# Side-chain substitutions in a minibinder against a BadM/Rrf2 regulator

This site on a BadM/Rrf2 family transcriptional regulator mixes charged and nonpolar chemistry. Arginines and acidic residues lie among leucine, alanine and proline on a surface of helices and loops, so a binder has to cover nonpolar patches without stranding the charges beside them. The binder here is an 88-residue minibinder that meets the site mainly through helices 3 and 4.

Target sequence: MPKLFWMSSIQNMRMSEGVEWAVHCCLNLAWTGPDRALTATRLAAYYDLPAAYLNKQLQALARAGIVTSTPGPRGGFRLARPAASITLADLVTAIEGPEPAFRCAEIRRRGPGATAVDDTRCAVDQAMGRAELAWRRELAGQALSDLMATVDRTAPDAPERARRWFAT

Starting binder sequence: MSEFEKKLEEKKKELIERFPEYKELIEEAFDFLEELYEKNPAAANHFLEYATSQVYQFAQKIGAEAAKEFLEDYKEYAEELVKELKKM

This is the structural model for those sequences.
Amino acid sequence: MPKLFWMSSIQNMRMSEGVEWAVHCCLNLAWTGPDRALTATRLAAYYDLPAAYLNKQLQALARAGIVTSTPGPRGGFRLARPAASITLADLVTAIEGPEPAFRCAEIRRRGPGATAVDDTRCAVDQAMGRAELAWRRELAGQALSDLMATVDRTAPDAPERARRWFAT
Amino acid sequence: MSEFEKKLEEKKKELIERFPEYKELIEEAFDFLEELYEKNPAAANHFLEYATSQVYQFAQKIGAEAAKEFLEDYKEYAEELVKELKKM
Repeated sequence: MPKLFWMSSIQNMRMSEGVEWAVHCCLNLAWTGPDRALTATRLAAYYDLPAAYLNKQLQALARAGIVTSTPGPRGGFRLARPAASITLADLVTAIEGPEPAFRCAEIRRRGPGATAVDDTRCAVDQAMGRAELAWRRELAGQALSDLMATVDRTAPDAPERARRWFAT
Repeated sequence: MSEFEKKLEEKKKELIERFPEYKELIEEAFDFLEELYEKNPAAANHFLEYATSQVYQFAQKIGAEAAKEFLEDYKEYAEELVKELKKM
């Protein structure tokens, strides 16, 4: 029976909630334009999230050069570069860091099958590494501006609803 | 030579020493970072750290061919990023 050891490796393949919220925050920053900074508090209110949690994600994006932060009563976050130059891969690496998305952590198994696990681990690591390379390649090919174009087709009212809400 | 330039040259030299057959690819993939640093220092540092870490991790888990594939993808990304930044 595998312990949580194998499940931990599988969970490293998941995109965290932080990445998903980072994408949504960046979409709102792009829709509201360069003239309006959005605070973590306003973004959190829009999604009914804790402001501290969202601020943690926005600070990681700032460290990666995706957003900038301006202090003061009219301050907040803005995109640091054009939406066409920000990819989904950039958002993932900013939030998750340099660790691989697929980590195989089953290397210390015991029992009659342990030799078989050891013998096939290189092939398993290679297959998972191939999957990760392909996954990162797909995300690197998708810019924030591509997502904006998709939203314009599939949910054309959403950008204006965001602009209206953040204007208040 | 700036602190960033020193770090960039050190990382390129380390990668070229490990993968001498990919010397030109490494240089092409990483040379844009000086221009990026002038416009966005945080992004340049982030990309340098990310790319070097990923090359080693793919090489360790899969082998030198996967490191080459990652470097090719990273170079294509760098070319697109430079094009977008020049529109500013």

All structures and binding outcomes described here are computed rather than measured. Each candidate makes one substitution in the running best, which is initially the starting binder.

## Phe58Ile

The Phe58Ile candidate is predicted to bind less strongly than the running best. Phe58, on binder helix 3, rests against target Glu132 and Leu133, whereas the isoleucine version cannot be placed reliably on the target. A smaller, branched side chain may be a poor replacement for the flat ring. Phe58 stays.

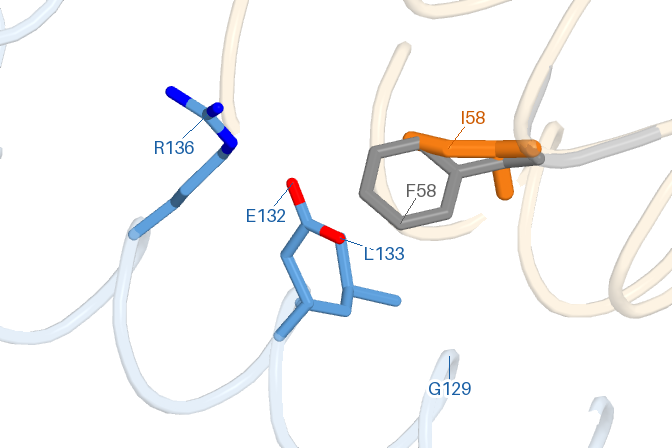
Phe58Ile overlaid on the earlier design's pose, with the old side chain gray, the new one orange, and target Gly129, Glu132, Leu133 and Arg136 blue. Each close-up shows one of several predicted models, with close polar atoms joined by dashes; the text follows the consensus of the predictions, so the two can differ.

## His46Met

The predicted effect of His46Met is a large reduction in binding. His46, on binder helix 3, lies against target Ala64 and Thr93. With methionine, no dependable bound arrangement emerges. The compact, polar ring may fit here in a way that a flexible thioether cannot, and histidine is kept.

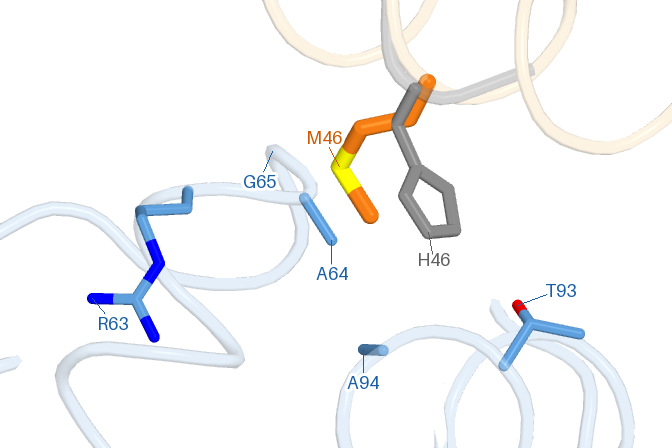
His46Met overlaid on the earlier design's pose, near target Ala64, Gly65 and Thr93.

## Leu81Met

Leu81Met outperforms the running best in modelled binding. On binder helix 4, leucine sits against target Ser85, while methionine only grazes Ser85 and Arg81. Binder Leu85 gains contact with target Arg81, but binder Gln57 loses its hydrogen bond to the target Pro98 backbone, and binder Ile62 leaves target Gln126. These mixed changes do not clearly explain the gain. Met81 is carried forward.

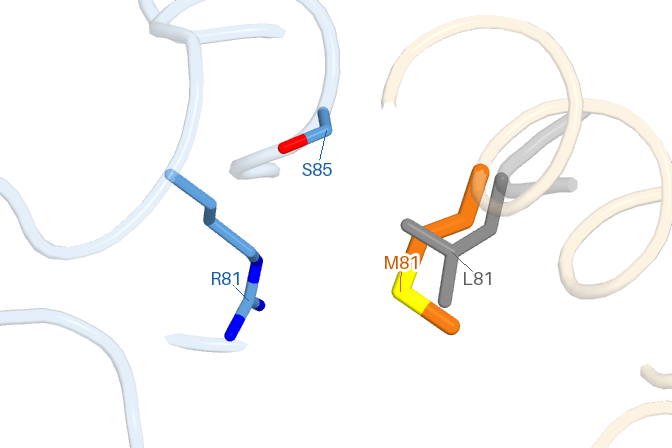
Leu81Met beside target Arg81 and Ser85.

## Lys61Thr

With Lys61Thr, predicted binding is worse. Lys61, on binder helix 3, hydrogen-bonds to the target's Phe102 backbone, contacts its Asp125 and forms a salt bridge with its Glu132. Threonine merely brushes target Asp125, Gln126 and Gly129, probably because it lacks the reach and charge for those interactions. Lys61 stays.

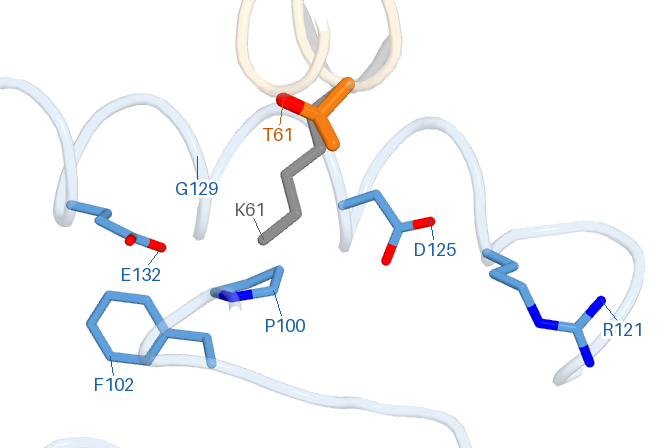
Lys61Thr with target Phe102, Asp125, Gly129 and Glu132.

## Tyr77Ala

For Tyr77Ala, the computed change in binding is a large decrease. Tyr77, on binder helix 4, leans on target Thr87 and hydrogen-bonds to target Asp90. The alanine candidate has no well-defined placement, plausibly because a methyl group supplies neither the ring's surface nor its polar tip. The substitution is dropped.

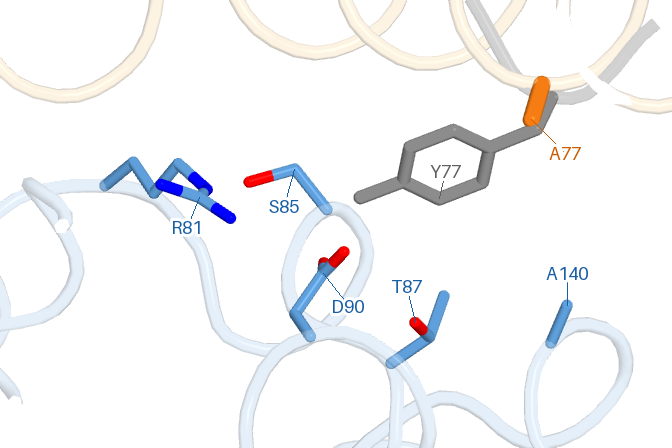
Tyr77Ala with target Arg81, Thr87 and Asp90.

## Asp73Glu

The Asp73Glu candidate is expected to bind far less strongly than the running best. Asp73, on binder helix 4, lies against target Arg137 in a salt bridge. Glutamate preserves the charge, yet leaves the complex uncertain. This suggests that geometry matters here and that the extra methylene is hard to accommodate. Asp73 is retained.

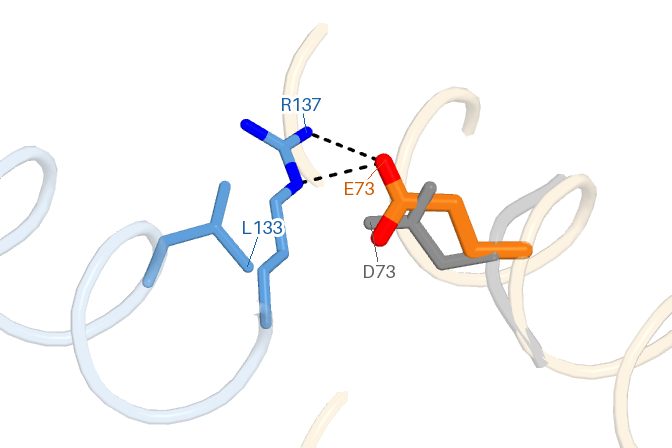
Asp73Glu beside target Leu133 and Arg137.

## Tyr77Thr

The modelled effect of Tyr77Thr is a reduction in binding. Threonine gives up tyrosine's contacts with target Thr87 and Asp90 and only skims target Ala140. Binder Phe47 and Leu85 also lose contact with target Arg81, although binder Ile62 engages target Gln126. A hydroxyl on so short a side chain apparently cannot reach the aspartate. The running best is unchanged.

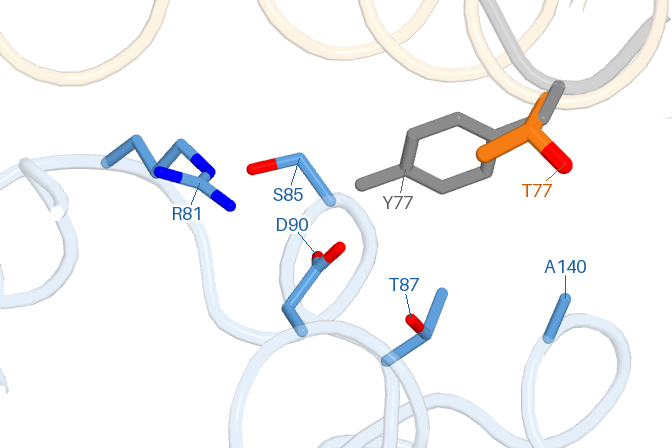
Tyr77Thr with target Thr87, Asp90 and Ala140.

## Tyr77His

Tyr77His roughly parallels the running best in predicted binding. Histidine reproduces both the packing against target Thr87 and the hydrogen bond to target Asp90, though some contacts elsewhere lapse, including binder Lys61's salt bridge. Alongside alanine and threonine, this suggests that the position suits a ring able to donate a hydrogen bond. With no clear gain, Tyr77 stays.

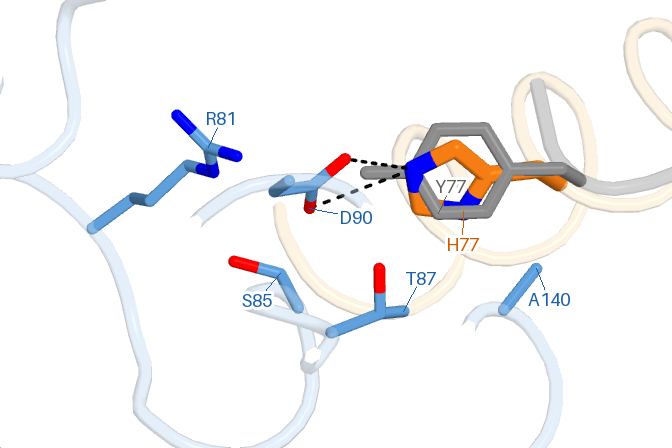
Tyr77His with target Ser85, Thr87 and Asp90.

## Phe58Tyr

With Phe58Tyr, computed binding is worse. In the running best, binder Phe58 contacts target Glu132, Leu133 and Arg136, and tyrosine keeps only Leu133. Binder His46 also loses a hydrogen bond to target Thr93. The added hydroxyl may displace the ring, so aromatic character alone seems insufficient. Phenylalanine is kept.

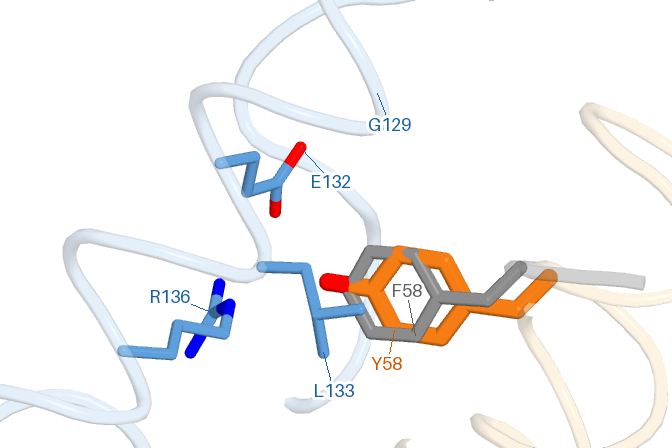
Phe58Tyr beside target Glu132, Leu133 and Arg136.

## Ser53Tyr

For Ser53Tyr, the predicted change in binding is a steep decrease. Ser53, on binder helix 3, makes only glancing contact with target Pro98, and the tyrosine candidate cannot be positioned with confidence. Light contact need not mean spare room, and a bulky ring may collide with this target loop. Ser53 stays.

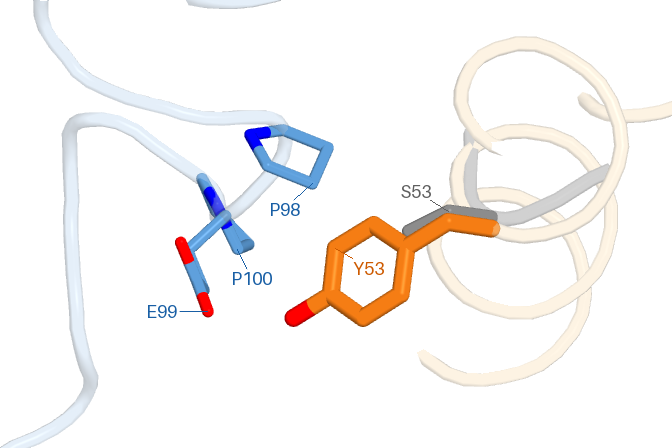
Ser53Tyr with target Pro98, Glu99 and Pro100.

## Ala43Tyr

The Ala43Tyr candidate is predicted to bind less strongly than the running best. On binder helix 3, alanine scarcely reaches target Ala64, Gly65 and Arg81. Tyrosine presses against target Gly65, Arg81 and Asp90 and hydrogen-bonds to the aspartate. However, binder Phe47 loses its own contacts with that arginine and aspartate, and binder Lys61 loses its salt bridge. The new ring seems to compete with a neighbor for the same surface, and it is not kept.

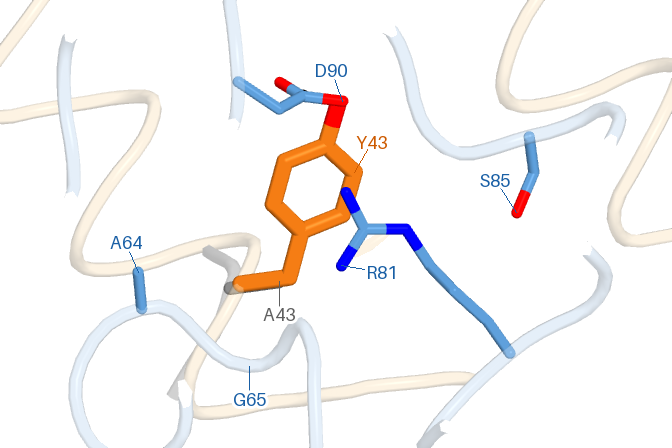
Ala43Tyr with target Ala64, Gly65, Arg81 and Asp90.

## Ala66Met

The computed effect of Ala66Met is a large reduction in binding. Ala66, on binder helix 4, lightly touches target Arg130 and Leu133, while methionine lies against both and against target Gly129. Elsewhere, binder Gln54 loses its hydrogen bond and packing with target Arg136, and binder Phe47 leaves target Arg81. The added bulk may act as a wedge that shifts the rest of the interface. Ala66 stays.

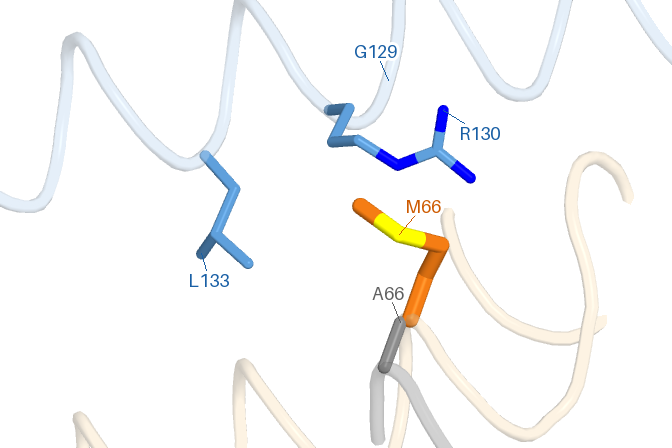
Ala66Met beside target Gly129, Arg130 and Leu133.

## Phe70Ile

Phe70Ile outperforms the running best in predicted binding. Either side chain contacts target Leu133 from binder helix 4, so the differences appear elsewhere. Binder Tyr50, Phe58 and Lys61 gain contacts with target Pro98, Gly129 and Pro100, respectively. Meanwhile, binder His46 loses packing against target Thr93, as does binder Phe47 against target Arg81 and Asp90. A smaller hydrophobic residue may let helix 3 settle differently. Ile70 joins Met81 in the running best.

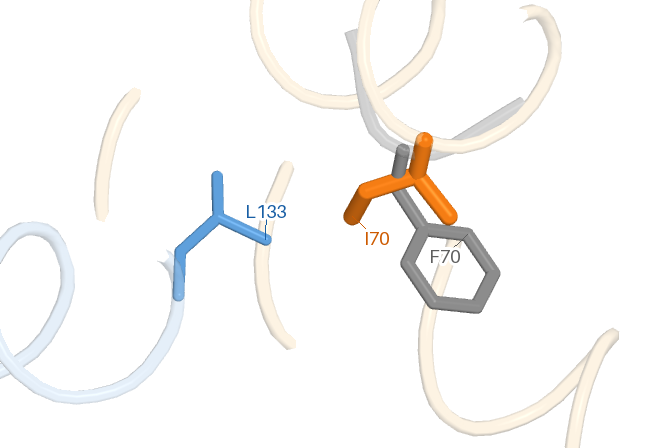
Phe70Ile beside target Leu133.

## Gln57Tyr

With Gln57Tyr, modelled binding is better. In the running best, Gln57 on binder helix 3 hydrogen-bonds to the target's Pro98 backbone and touches its Pro100. Tyrosine instead hydrogen-bonds to target Asn12 and Glu132 and lies against target Phe102 and Glu132. Binder Tyr50 also shifts from target Pro98 to Pro100 and Phe102. A ring with a polar tip appears well suited to this mixed patch. Tyr57 is carried forward.

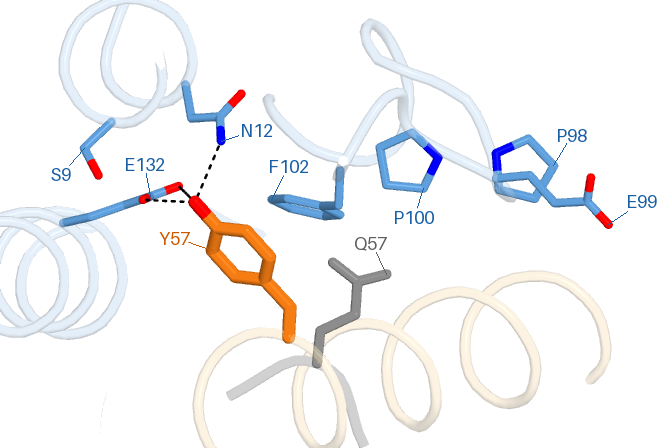
Gln57Tyr with target Asn12, Pro98, Pro100, Phe102 and Glu132.

## His46Leu

For His46Leu, the expected change in binding is a decrease. Leucine preserves histidine's packing against target Ala64 and Thr93 and adds target Pro98, but cannot form the hydrogen bond to Thr93. Binder Tyr50 and Gln54 also lose contact with target Phe102. Together with the methionine result, this suggests that nonpolar packing cannot replace histidine's shape and polarity. His46 stays.

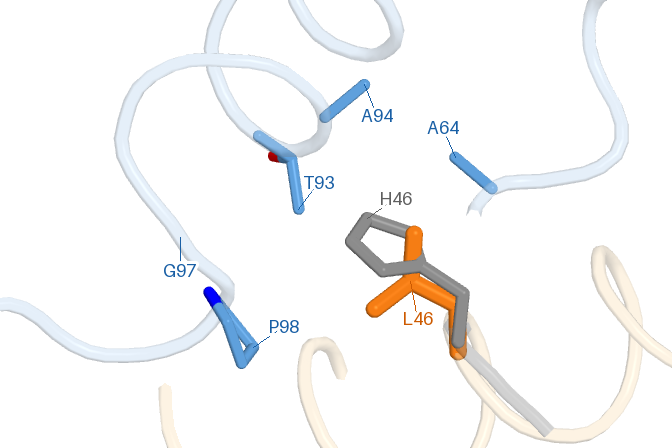
His46Leu with target Ala64, Thr93 and Pro98.

## Glu84Leu

The Glu84Leu candidate is predicted to bind about as strongly as the running best. Near the end of binder helix 4, both side chains rest on target Ala84 and Ser85, so the charge seems dispensable. Some distant contacts lapse with little apparent cost, including binder Tyr50's hydrogen bond to target Arg136. Glutamate is retained.

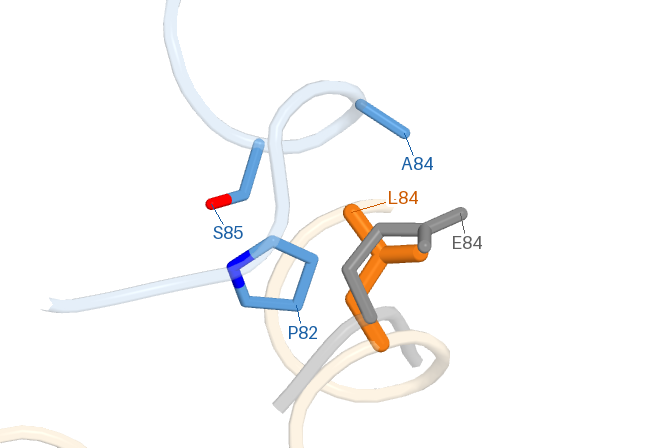
Glu84Leu beside target Pro82, Ala84 and Ser85.

## Phe58Lys

The predicted effect of Phe58Lys is a large reduction in binding. The ring that contacts target Glu132, Leu133 and Arg136 is gone, and no trustworthy complex results. Lysine could in principle pair with the glutamate, but it also brings positive charge near the arginine. As with isoleucine and tyrosine, the likely problem is the loss of phenylalanine's particular nonpolar fit. Phe58 stays.

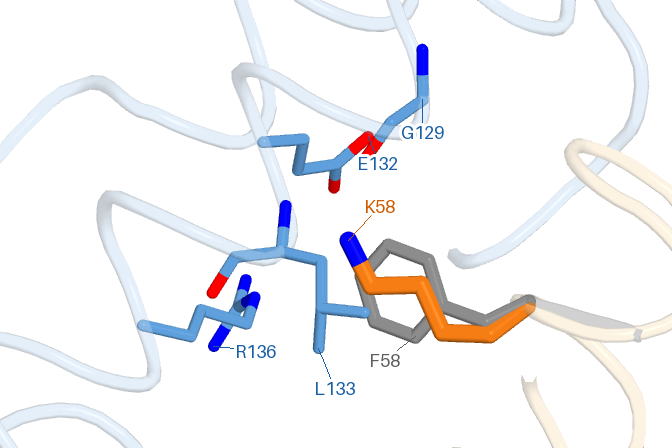
Phe58Lys overlaid on the earlier design's pose, near target Glu132, Leu133 and Arg136.

## Gln57Tyr/Phe70Ile/Leu81Met

The overall best design is Gln57Tyr/Phe70Ile/Leu81Met. Its predicted binding is far better than that of the starting binder, and its interface is modelled with confidence.

Final binder sequence: MSEFEKKLEEKKKELIERFPEYKELIEEAFDFLEELYEKNPAAANHFLEYATSQVYYFAQKIGAEAAKEILEDYKEYAEEMVKELKKM

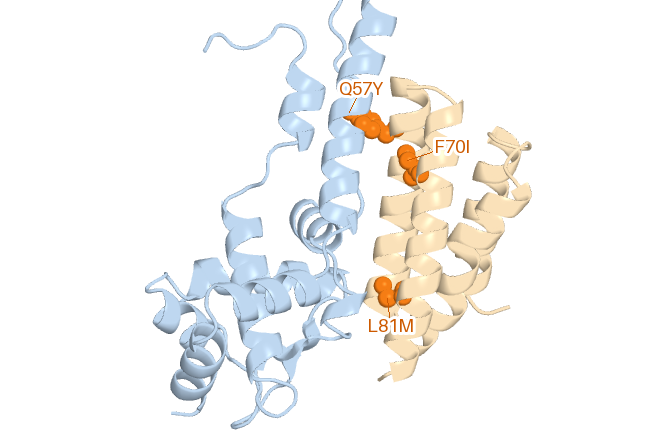
The whole final complex, with the target pale blue, the binder pale orange and the side chains that differ from the start as orange spheres.

## What the predictions favor

On binder helix 3, the predictions favor rings matched to their surroundings: histidine at 46 to hydrogen-bond with target Thr93, tyrosine at 57 to reach target Asn12, Phe102 and Glu132, and phenylalanine at 58 over target Leu133. A long lysine is preferred to threonine at 61. Binder Tyr50 and Ile62 also line the interface, although neither is varied here.

On binder helix 4, they favor isoleucine over phenylalanine at 70, the short acid aspartate at 73 against target Arg137, and methionine over leucine at 81. Position 77 suits tyrosine or histidine, either of which hydrogen-bonds to target Asp90, while 84 accepts glutamate or leucine. Binder Glu69, also unvaried, forms salt bridges with target Arg130 and Arg137.

The changes to avoid in the binder are bulky side chains at 43, 53 and 66, nonpolar replacements at 46, a longer acid at 73, small residues at 77, and exchanging the plain ring at 58. Added local contact can come with weaker predicted binding, so each substitution is best judged across the whole interface.